# Designing an antibody against the ribonuclease P protein

A phenylalanine on a helix, close to a cluster of arginines, marks the site this antibody Fv faces on the ribonuclease P protein component of Bartonella quintana. Every structure and binding effect described here is computed, not measured.

Target: MHFMKRKHPCRIRKRADFLAVRTGEKRRGPLFLLEVKSREQTAGIKSPLVARVGFTVTRKNGNAVKRNRIKRRLREAVRVGLTDDIEAGTDYVIVAHSDALHAPFTFLISELSRRIKPKTKHQKRQQGNMNGI

Starting design: VH: QVQLVQSGAEVKKPGSSVKVSCKASGYTFNILATSWVRQAPGQGLEYLGIIDPVVDEINYNEKFKGRVTITADKSTSTAYMELSSLRSEDTAVYYCARELPVSRRDPRDEGVWGQGTMVTVSS VL: DVVMTQSPLSLPVTLGQPASISCRSSQSFLYSYGYRLLYWFQQRPGQSPRRLIYEVSNRDSGVPDRFSGSGSGTDFTLKISRVEAEDVGVYYCMQMFRDPQTFGQGTKLEIK

The predicted pose of the binder on its target:
């Protein structure tokens, strides 16, 4: 089946899937750590591979109300702002920092977009400077 | 192209309220955060607050929190700012503005401000 | 509230010459991302404000490359490398690293 339209990513929910993505690439931002792992095609299997996104918001981020707000902000950021940036066949886990609670929502979207897109030479240097906080 | 069109100028008496509308057009999305800023005659810019309809969040400048109410109607892509208990020092041009996330870049999507709504408070 | 102090408040410039506007915050960053939430706006006579620079140094769409932003900590600068007649107006910095968002007083740029 071929989709001519963008598809929203599926959600990662299983612990084993989170652990698998944790072995992938780390892309650091001021509001989160992004973990990225491509699901390589297995020989003899052809399928349209929907991207998957998981969210990790730990007790370090605050009480249940604060954690639920952070998770909602991250879910909505992916849904409304990041569909064009997400690569097919790729798993992403967004590990929140507590600053994700208060950052302007459009800034949160922009930071996620910068990290979801593949890094370039200029982006790599810019990211390093931002991490110097 | 995206436009923010505000309601027309208003003349109000002290103690009354004013409600300014800000309608977004030229886009099919109702996800835009809308901020409100005012400018008294001959003065600088002053932030009132912001509404993020996607996440149902509203933040006010505490200076105005007791008198300002910001709302949005997603079905009409319209944000509203209501200021109550008006005083003469509330005479200003009231602007709405929005930010477009980087991931939705359009060469015509520069930080967009409405045309402004003059609110005059006088006896 | 964070006070944003601009200097100068009045800036007469000869056409074709450079201009520089300083913006200083009364408080340093509270959160790790705060140093990058500094913005510059231009308001031409009789018009609504327009965003020029977002996140300290990034030009908005359609902004000429003669405009540049820089700075860190509490000190930020907007530069115009070669002033043109269309640059007349008032320039504001704005911070978003502490609630509420606040603007500087404005710098009125005029042609001598």
């Amino acid at each position: 089946m071929h989709f001519m339209k963008r598809k929203h990513p599926c959600r990662i929910r299983k612990r084993a899937d989170f652990l698998a993505v944790r072995t992938g690439e780390k892309r650091r931002g001021p509001l989160f750590l992004l973990e990225v792992k491509s699901r390589e095609q297995t020989a003899g299997i052809k399928s349209p591979l929907v991207a998957r996104v998981g969210f990790t918001v730990t007790r370090k981020n605050g009480n249940a109300v604060k954690r639920n707000r952070i998770k909602r902000r991250l879910r909505e950021a992916v849904r409304v702002g990041l569909t064009d940036d997400i690569e097919a066949g790729t798993d992403y886990v967004i590990v929140a920092h507590s600053d994700a609670l208060h950052a302007p929502f459009t800034f949160l979207i922009s930071e996620l977009s910068r990290r979801i897109k593949p890094k370039t030479k200029h982006q790599k240097r810019q990211q390093g400077n931002m991490n110097g906080i | 192209q995206v436009q923010l069109v505000q309601s027309g100028a208003e003349v109000k008496k002290p103690g009354s309220s004013v409600k300014v509308s800000c309608k977004a057009s030229g886009y099919t999305f109702n996800i835009l955060a809308t901020s409100w800023v005012r400018q008294a005659p001959g003065q600088g810019l002053e932030y009132l607050g912001i509404i993020d309809p996607v996440v149902d969040e509203i933040n006010y400048n505490e200076k105005f929190k007791g008198r300002v109410t910001i709302t949005a109607d997603k079905s009409t892509s319209t944000a509203y700012m209501e200021l109550s208990s008006l005083r003469s020092e509330d005479t200003a041009v009231y602007y709405c503005a929005r930010e477009l996330p980087v991931s939705r870049r359009d060469p015509r999507d520069e930080g967009v401000w409405g045309q402004g709504t003059m609110v005059t408070v006088s006896s | 509230d964070v006070v944003m102090t601009q200097s100068p408040l009045s800036l007469p410039v000869t056409l074709g010459q450079p201009a520089s506007i300083s913006c200083r915050s009364s408080q340093s960053f509270l959160y790790s991302y705060g140093y990058r939430l500094l913005y510059w706006f231009q308001q031409r006579p009789g018009q609504s404000p327009r965003r020029l620079i977002y996140e300290v140094s990034n030009r908005d769409s359609g902004v000429p490359d003669r405009f540049s932003g820089s700075g860190s900590g509490t000190d930020f600068t907007l530069k115009i490398s070669r002033v043109e007649a269309e640059d007349v107006g008032v320039y504001y910095c704005m911070q978003m690293f502490r609630d509420p968002q606040t603007f500087g007083q404005g710098t009125k740029l005029e042609i001598k």

Antibody residues carry H: (heavy) or L: (light) and are numbered sequentially along each chain. Unprefixed residues, like that phenylalanine, F105, are the target's. Each trial edits the baseline, the best design so far.

## Trial 1

What do H:V55M, H:E57Y and H:R104N do? In CDR-H2, H:V55 touches R73, E76 and F105 and makes a backbone hydrogen bond to R72, while H:E57 forms salt bridges with R69 and R73. H:R104 in CDR-H3 grazes V80 and G81.

Prediction: They are expected to reduce affinity greatly, leaving no reliable pose. Removing the acid that pairs with the arginines is a plausible cause.

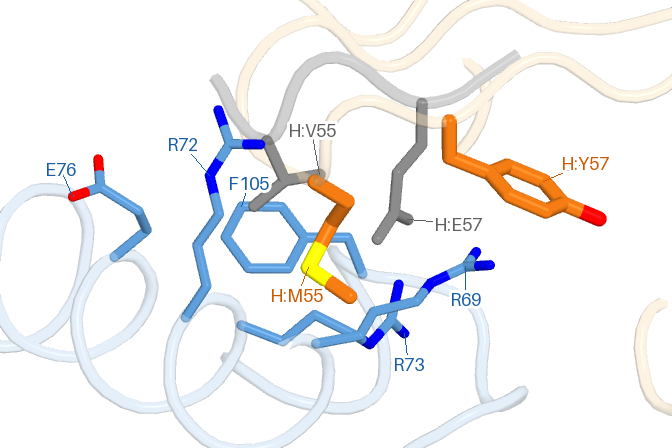
H:V55M and H:E57Y overlaid on the earlier pose, with old side chains gray, new ones orange and target residues, including R69, R73 and F105, blue. Throughout, dashed lines are the polar contacts of just the one model drawn; some don't hold up in repeat predictions, and the text doesn't count them.

## Trial 2

What about H:A33P, H:P101L and H:S103R? H:A33 in CDR-H1 brushes T106; the other two, in CDR-H3, have no lasting target contact.

Prediction: Reduced affinity is expected. H:P33 rests against T106 and H:L101 reaches I109, while H:R103 finds no partner. These contacts do not explain the loss.

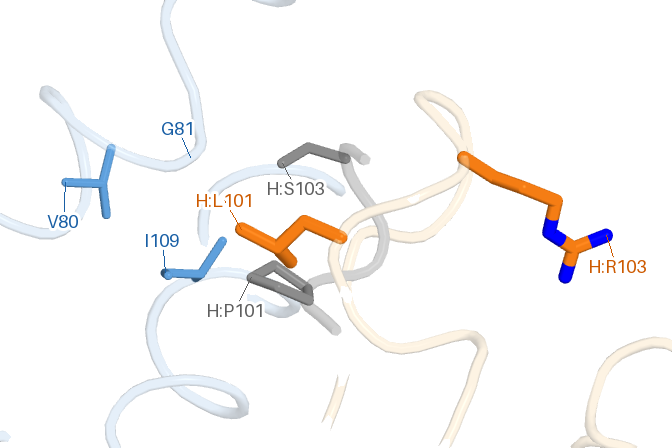
H:S103R and H:P101L with V80, G81 and I109, the old binder overlaid on the new pose.

## Trial 3

How do H:V55L, H:P101H and L:N58S fare? H:V55 lies against R73, E76 and F105, H:P101 is unengaged, and L:N58 in CDR-L2 skims Q126.

Prediction: The set is expected to reduce affinity sharply. The antibody cannot be placed with confidence, so the responsible edit is unclear.

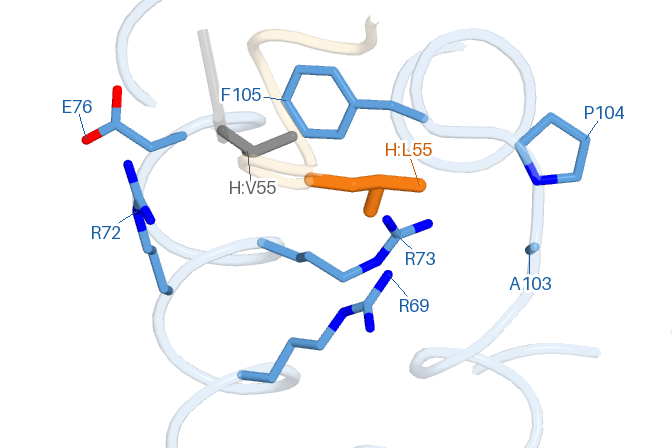
H:V55L overlaid on the earlier pose, near R73, E76 and F105.

## Trial 4

What follows from H:V55W, L:S32G and L:M96Y? H:V55 adjoins F105, L:S32 in CDR-L1 hydrogen-bonds to D99, and L:M96 in CDR-L3 touches P104.

Prediction: Greatly reduced affinity is expected, with no dependable pose. The bulky rings may crowd the interface, and glycine lacks serine's hydrogen-bonding hydroxyl.

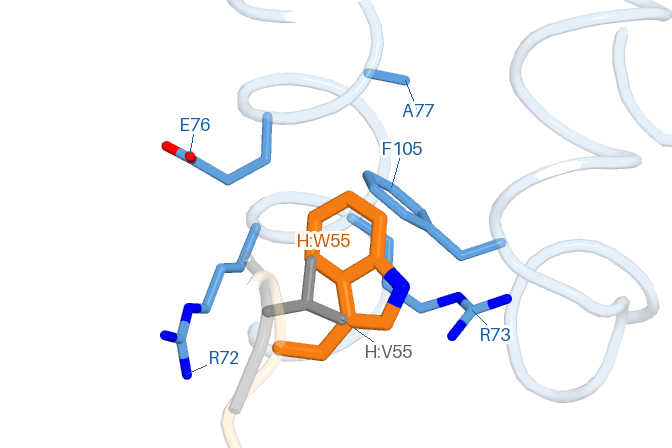
H:V55W overlaid on the earlier pose, near R73, E76 and F105.

## Trial 5

What happens with H:V54I and L:D99N? H:V54 in CDR-H2 touches E76, V80 and F105; L:D99 in CDR-L3 has no stable partner.

Prediction: The pair is expected to enhance affinity and becomes the baseline. In a shifted pose, H:I54 keeps those contacts and adds a backbone hydrogen bond to R72, while L:Y33 leaves L31, A103 and F107. Isoleucine's extra carbon may fit the nonpolar V80 and F105 surface better, though neither edit is tested alone.

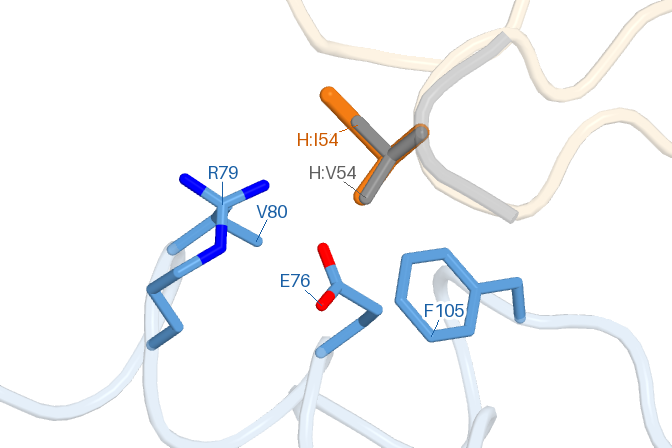
H:V54I beside E76, V80 and F105.

## Trial 6

What do H:V55L and H:S103R bring? H:V55 still touches R73, E76 and F105, and H:S103 now grazes K117.

Prediction: They are expected to reduce affinity. H:L55 keeps its neighbors and its backbone hydrogen-bonds to R72. H:R103 bonds to the G81 backbone but sits near K117, so repulsion between positive charges may outweigh the gains.

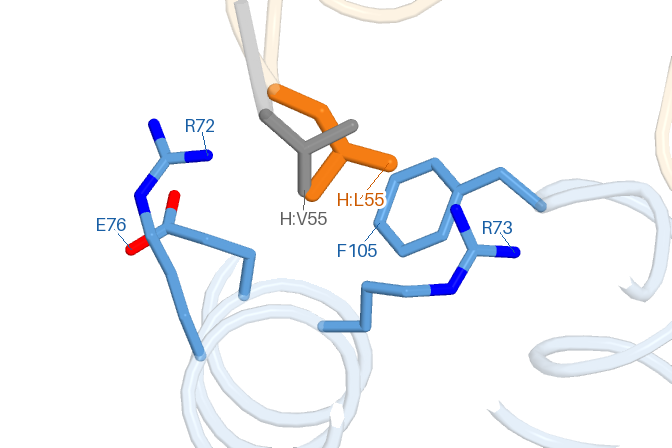
H:V55L beside R72, R73, E76 and F105.

## Trial 7

How does the site take H:V55S and H:E57Q? The valine meets R73, E76 and F105, and the glutamate pairs with R69 and R73.

Prediction: A steep reduction in affinity is expected, and no trustworthy pose emerges. Serine offers less nonpolar surface and glutamine cannot form salt bridges; either could matter.

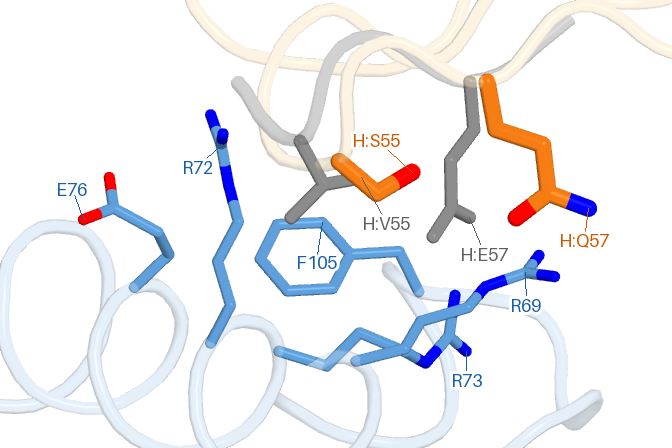
H:V55S and H:E57Q overlaid on the earlier pose, near R69, R73 and F105.

## Trial 8

What about H:A33V with H:V55E? H:A33 just reaches T106, and H:V55 sits against R73, E76 and F105.

Prediction: These edits are expected to reduce affinity greatly, leaving the pose unresolved. Despite the nearby arginines, a glutamate here may be repelled by E76 and poorly matched to the F105 ring.

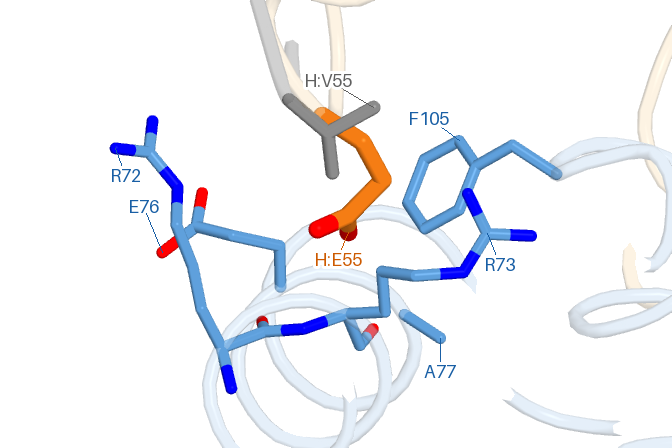
H:V55E overlaid on the earlier pose, near R73, E76 and F105.

## Trial 9

What comes of H:I54V and H:P101L? H:I54 bonds to R72 and touches E76, V80 and F105; H:P101 now rests on T106 and I109.

Prediction: Reduced affinity is expected. The pose shifts, H:V54 retains only V80 and F105, H:L101 disengages, and H:V102 loses its backbone hydrogen bond to S110. Proline's rigid ring may help position CDR-H3, though the shorter side chain at H:54 could also contribute.

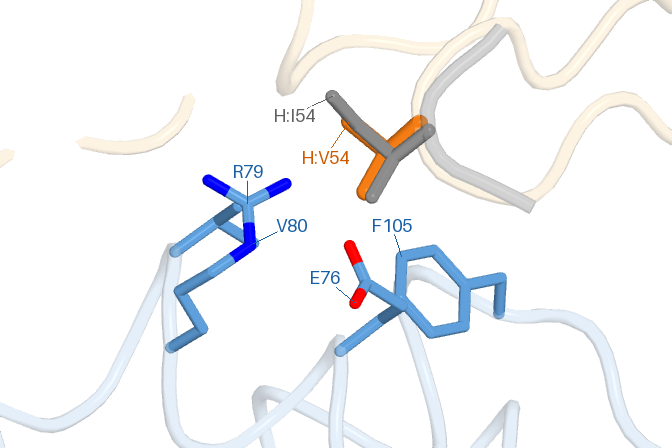
H:I54V beside E76, V80 and F105.

## Trial 10

How do H:V102L and L:Y54D fare? H:V102 in CDR-H3 touches S110 and R114, with a backbone hydrogen bond to S110. Framework residue L:Y54 has no persistent target contact.

Prediction: The pair is expected to reduce affinity. H:L102 only skims G81 and I109, L:D54 stays unengaged, and H:R104 approaches R114. The lost bond and the neighboring positive charges may both play a part.

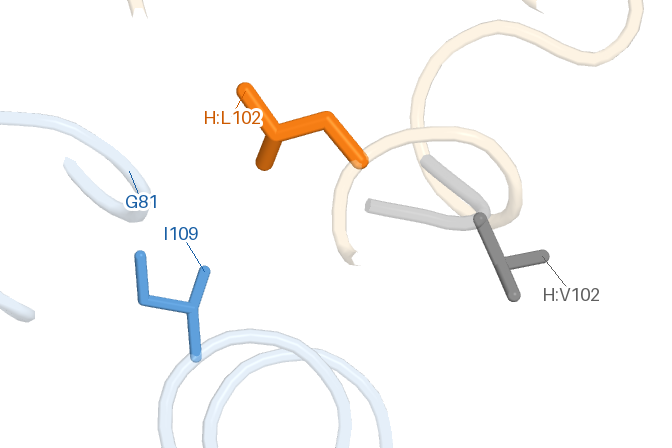
H:V102L near G81 and I109, the old binder overlaid on the new pose.

## Trial 11

What if H:V55L accompanies H:P101L? H:V55 contacts R73, E76 and F105, and H:P101 contacts T106 and I109.

Prediction: This is expected to reduce affinity. In a shifted pose, H:L55 adds a backbone hydrogen bond to R72, and H:L32 gains F105 and T106. However, H:L101 only brushes the target and H:V102 loses its S110 bond, suggesting that the cost lies in CDR-H3.

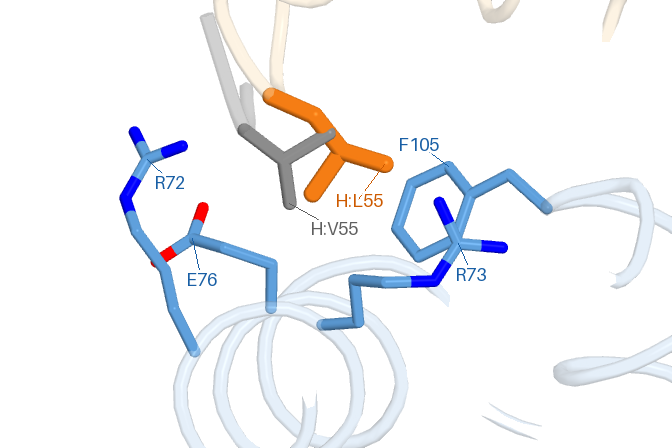
H:V55L among R72, R73, E76 and F105.

## Trial 12

What do H:I54M and H:S103D change? H:I54 engages R72, E76, V80 and F105, while H:S103 lightly touches K117.

Prediction: Sharply reduced affinity is expected, without a credible pose. Flexible methionine may fit less well than branched isoleucine, but its effect cannot be separated from the aspartate's.

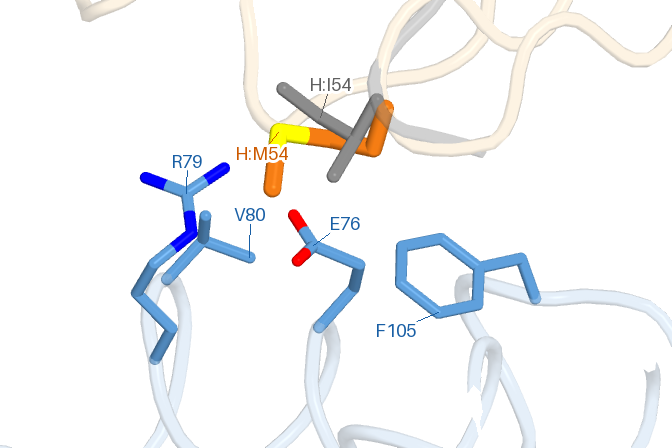
H:I54M overlaid on the earlier pose, near E76, V80 and F105.

## Trial 13

What about H:I31P and H:V102L? H:I31 in CDR-H1 touches V80; H:V102 bonds to S110 and touches R114.

Prediction: The edits are expected to leave affinity about the same, and the baseline stays. As the pose shifts, H:P31 disengages, H:L102 only grazes I109, and H:P101 loses I109. L:Y33 regains L31 and F107, which may compensate.

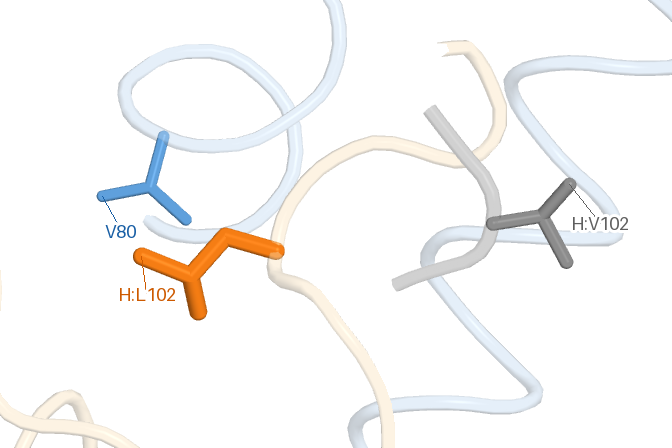
H:V102L with V80, the old binder overlaid on the new pose.

## Trial 14

What follows from H:D52V, H:V55L and H:D109F? H:D52 in CDR-H2 skims F105, H:V55 touches R73, E76 and F105, and H:D109 in CDR-H3 has no lasting contact.

Prediction: Enhanced affinity is expected, and all three edits join the baseline. H:V52 settles against F105, H:L55 keeps valine's neighbors, and H:F109 covers T106 and I109. The pose shifts: H:L32 gains V80 and T106, and H:E99 hydrogen-bonds to T106, while H:P101 loses I109 and H:V102 its S110 bond. Replacing aspartates, which are costly to bury, probably suits this largely nonpolar patch, though no single edit can take the credit.

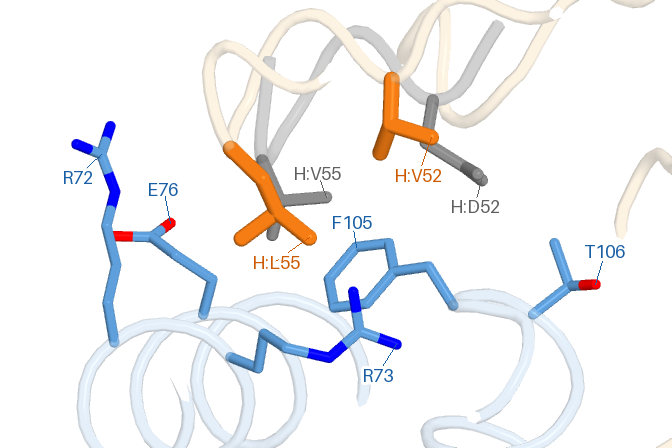
H:V55L and H:D52V near R73, E76, F105 and T106.

## Trial 15

How do H:E57Y, H:R104S and L:Y33H fare? H:E57 pairs with R69 and R73, H:R104 is unengaged, and L:Y33 in CDR-L1 touches P30 and D99.

Prediction: They are expected to reduce affinity greatly, and no reliable pose remains. Lost salt bridges are again a likely cause, though the smaller ring at L:33 may also matter.

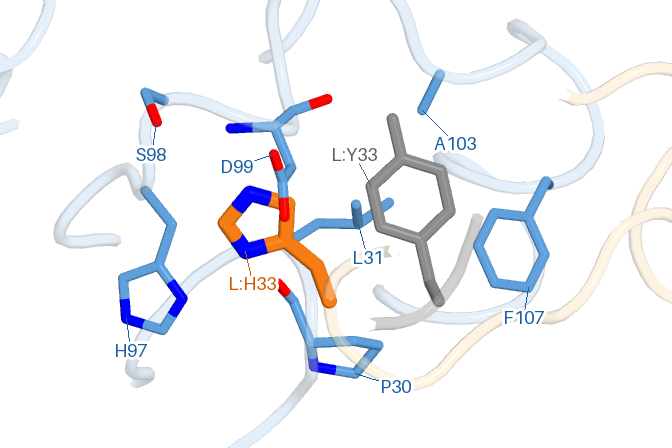
L:Y33H overlaid on the earlier pose, near P30, D99 and F107.

## What does this target want from a binder?

The best design comes from trial 14 and carries H:D52V, H:V54I, H:V55L, H:D109F and L:D99N. Together these are expected to enhance affinity greatly over the start, with a confidently modelled interface.

Final design: VH: QVQLVQSGAEVKKPGSSVKVSCKASGYTFNILATSWVRQAPGQGLEYLGIIVPILDEINYNEKFKGRVTITADKSTSTAYMELSSLRSEDTAVYYCARELPVSRRDPRFEGVWGQGTMVTVSS VL: DVVMTQSPLSLPVTLGQPASISCRSSQSFLYSYGYRLLYWFQQRPGQSPRRLIYEVSNRDSGVPDRFSGSGSGTDFTLKISRVEAEDVGVYYCMQMFRNPQTFGQGTKLEIK

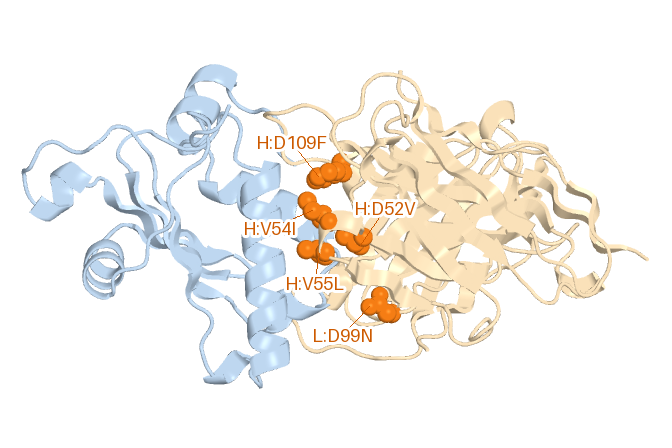
The final complex, with the target pale blue, the binder pale orange and side chains that differ from the start as orange spheres.

The predictions favor branched nonpolar side chains at H:52, H:54 and H:55 around F105, and an aromatic ring at H:109 over T106 and I109. H:L32, L:L37 and L:M96 extend that nonpolar cover across V80, P104 and F107, while H:E99 hydrogen-bonds to T106. Facing the arginines, they favor acids: H:D56 for R72, and H:E57 for R69 and R73.

They disfavor designs that remove the charge at H:57, replace H:P101, put methionine at H:54 or arginine at H:103, or put methionine, tryptophan, serine or glutamate at H:55. Each warning rests on combined edits, and context matters: H:V55L appears in three losing variants as well as in the best design.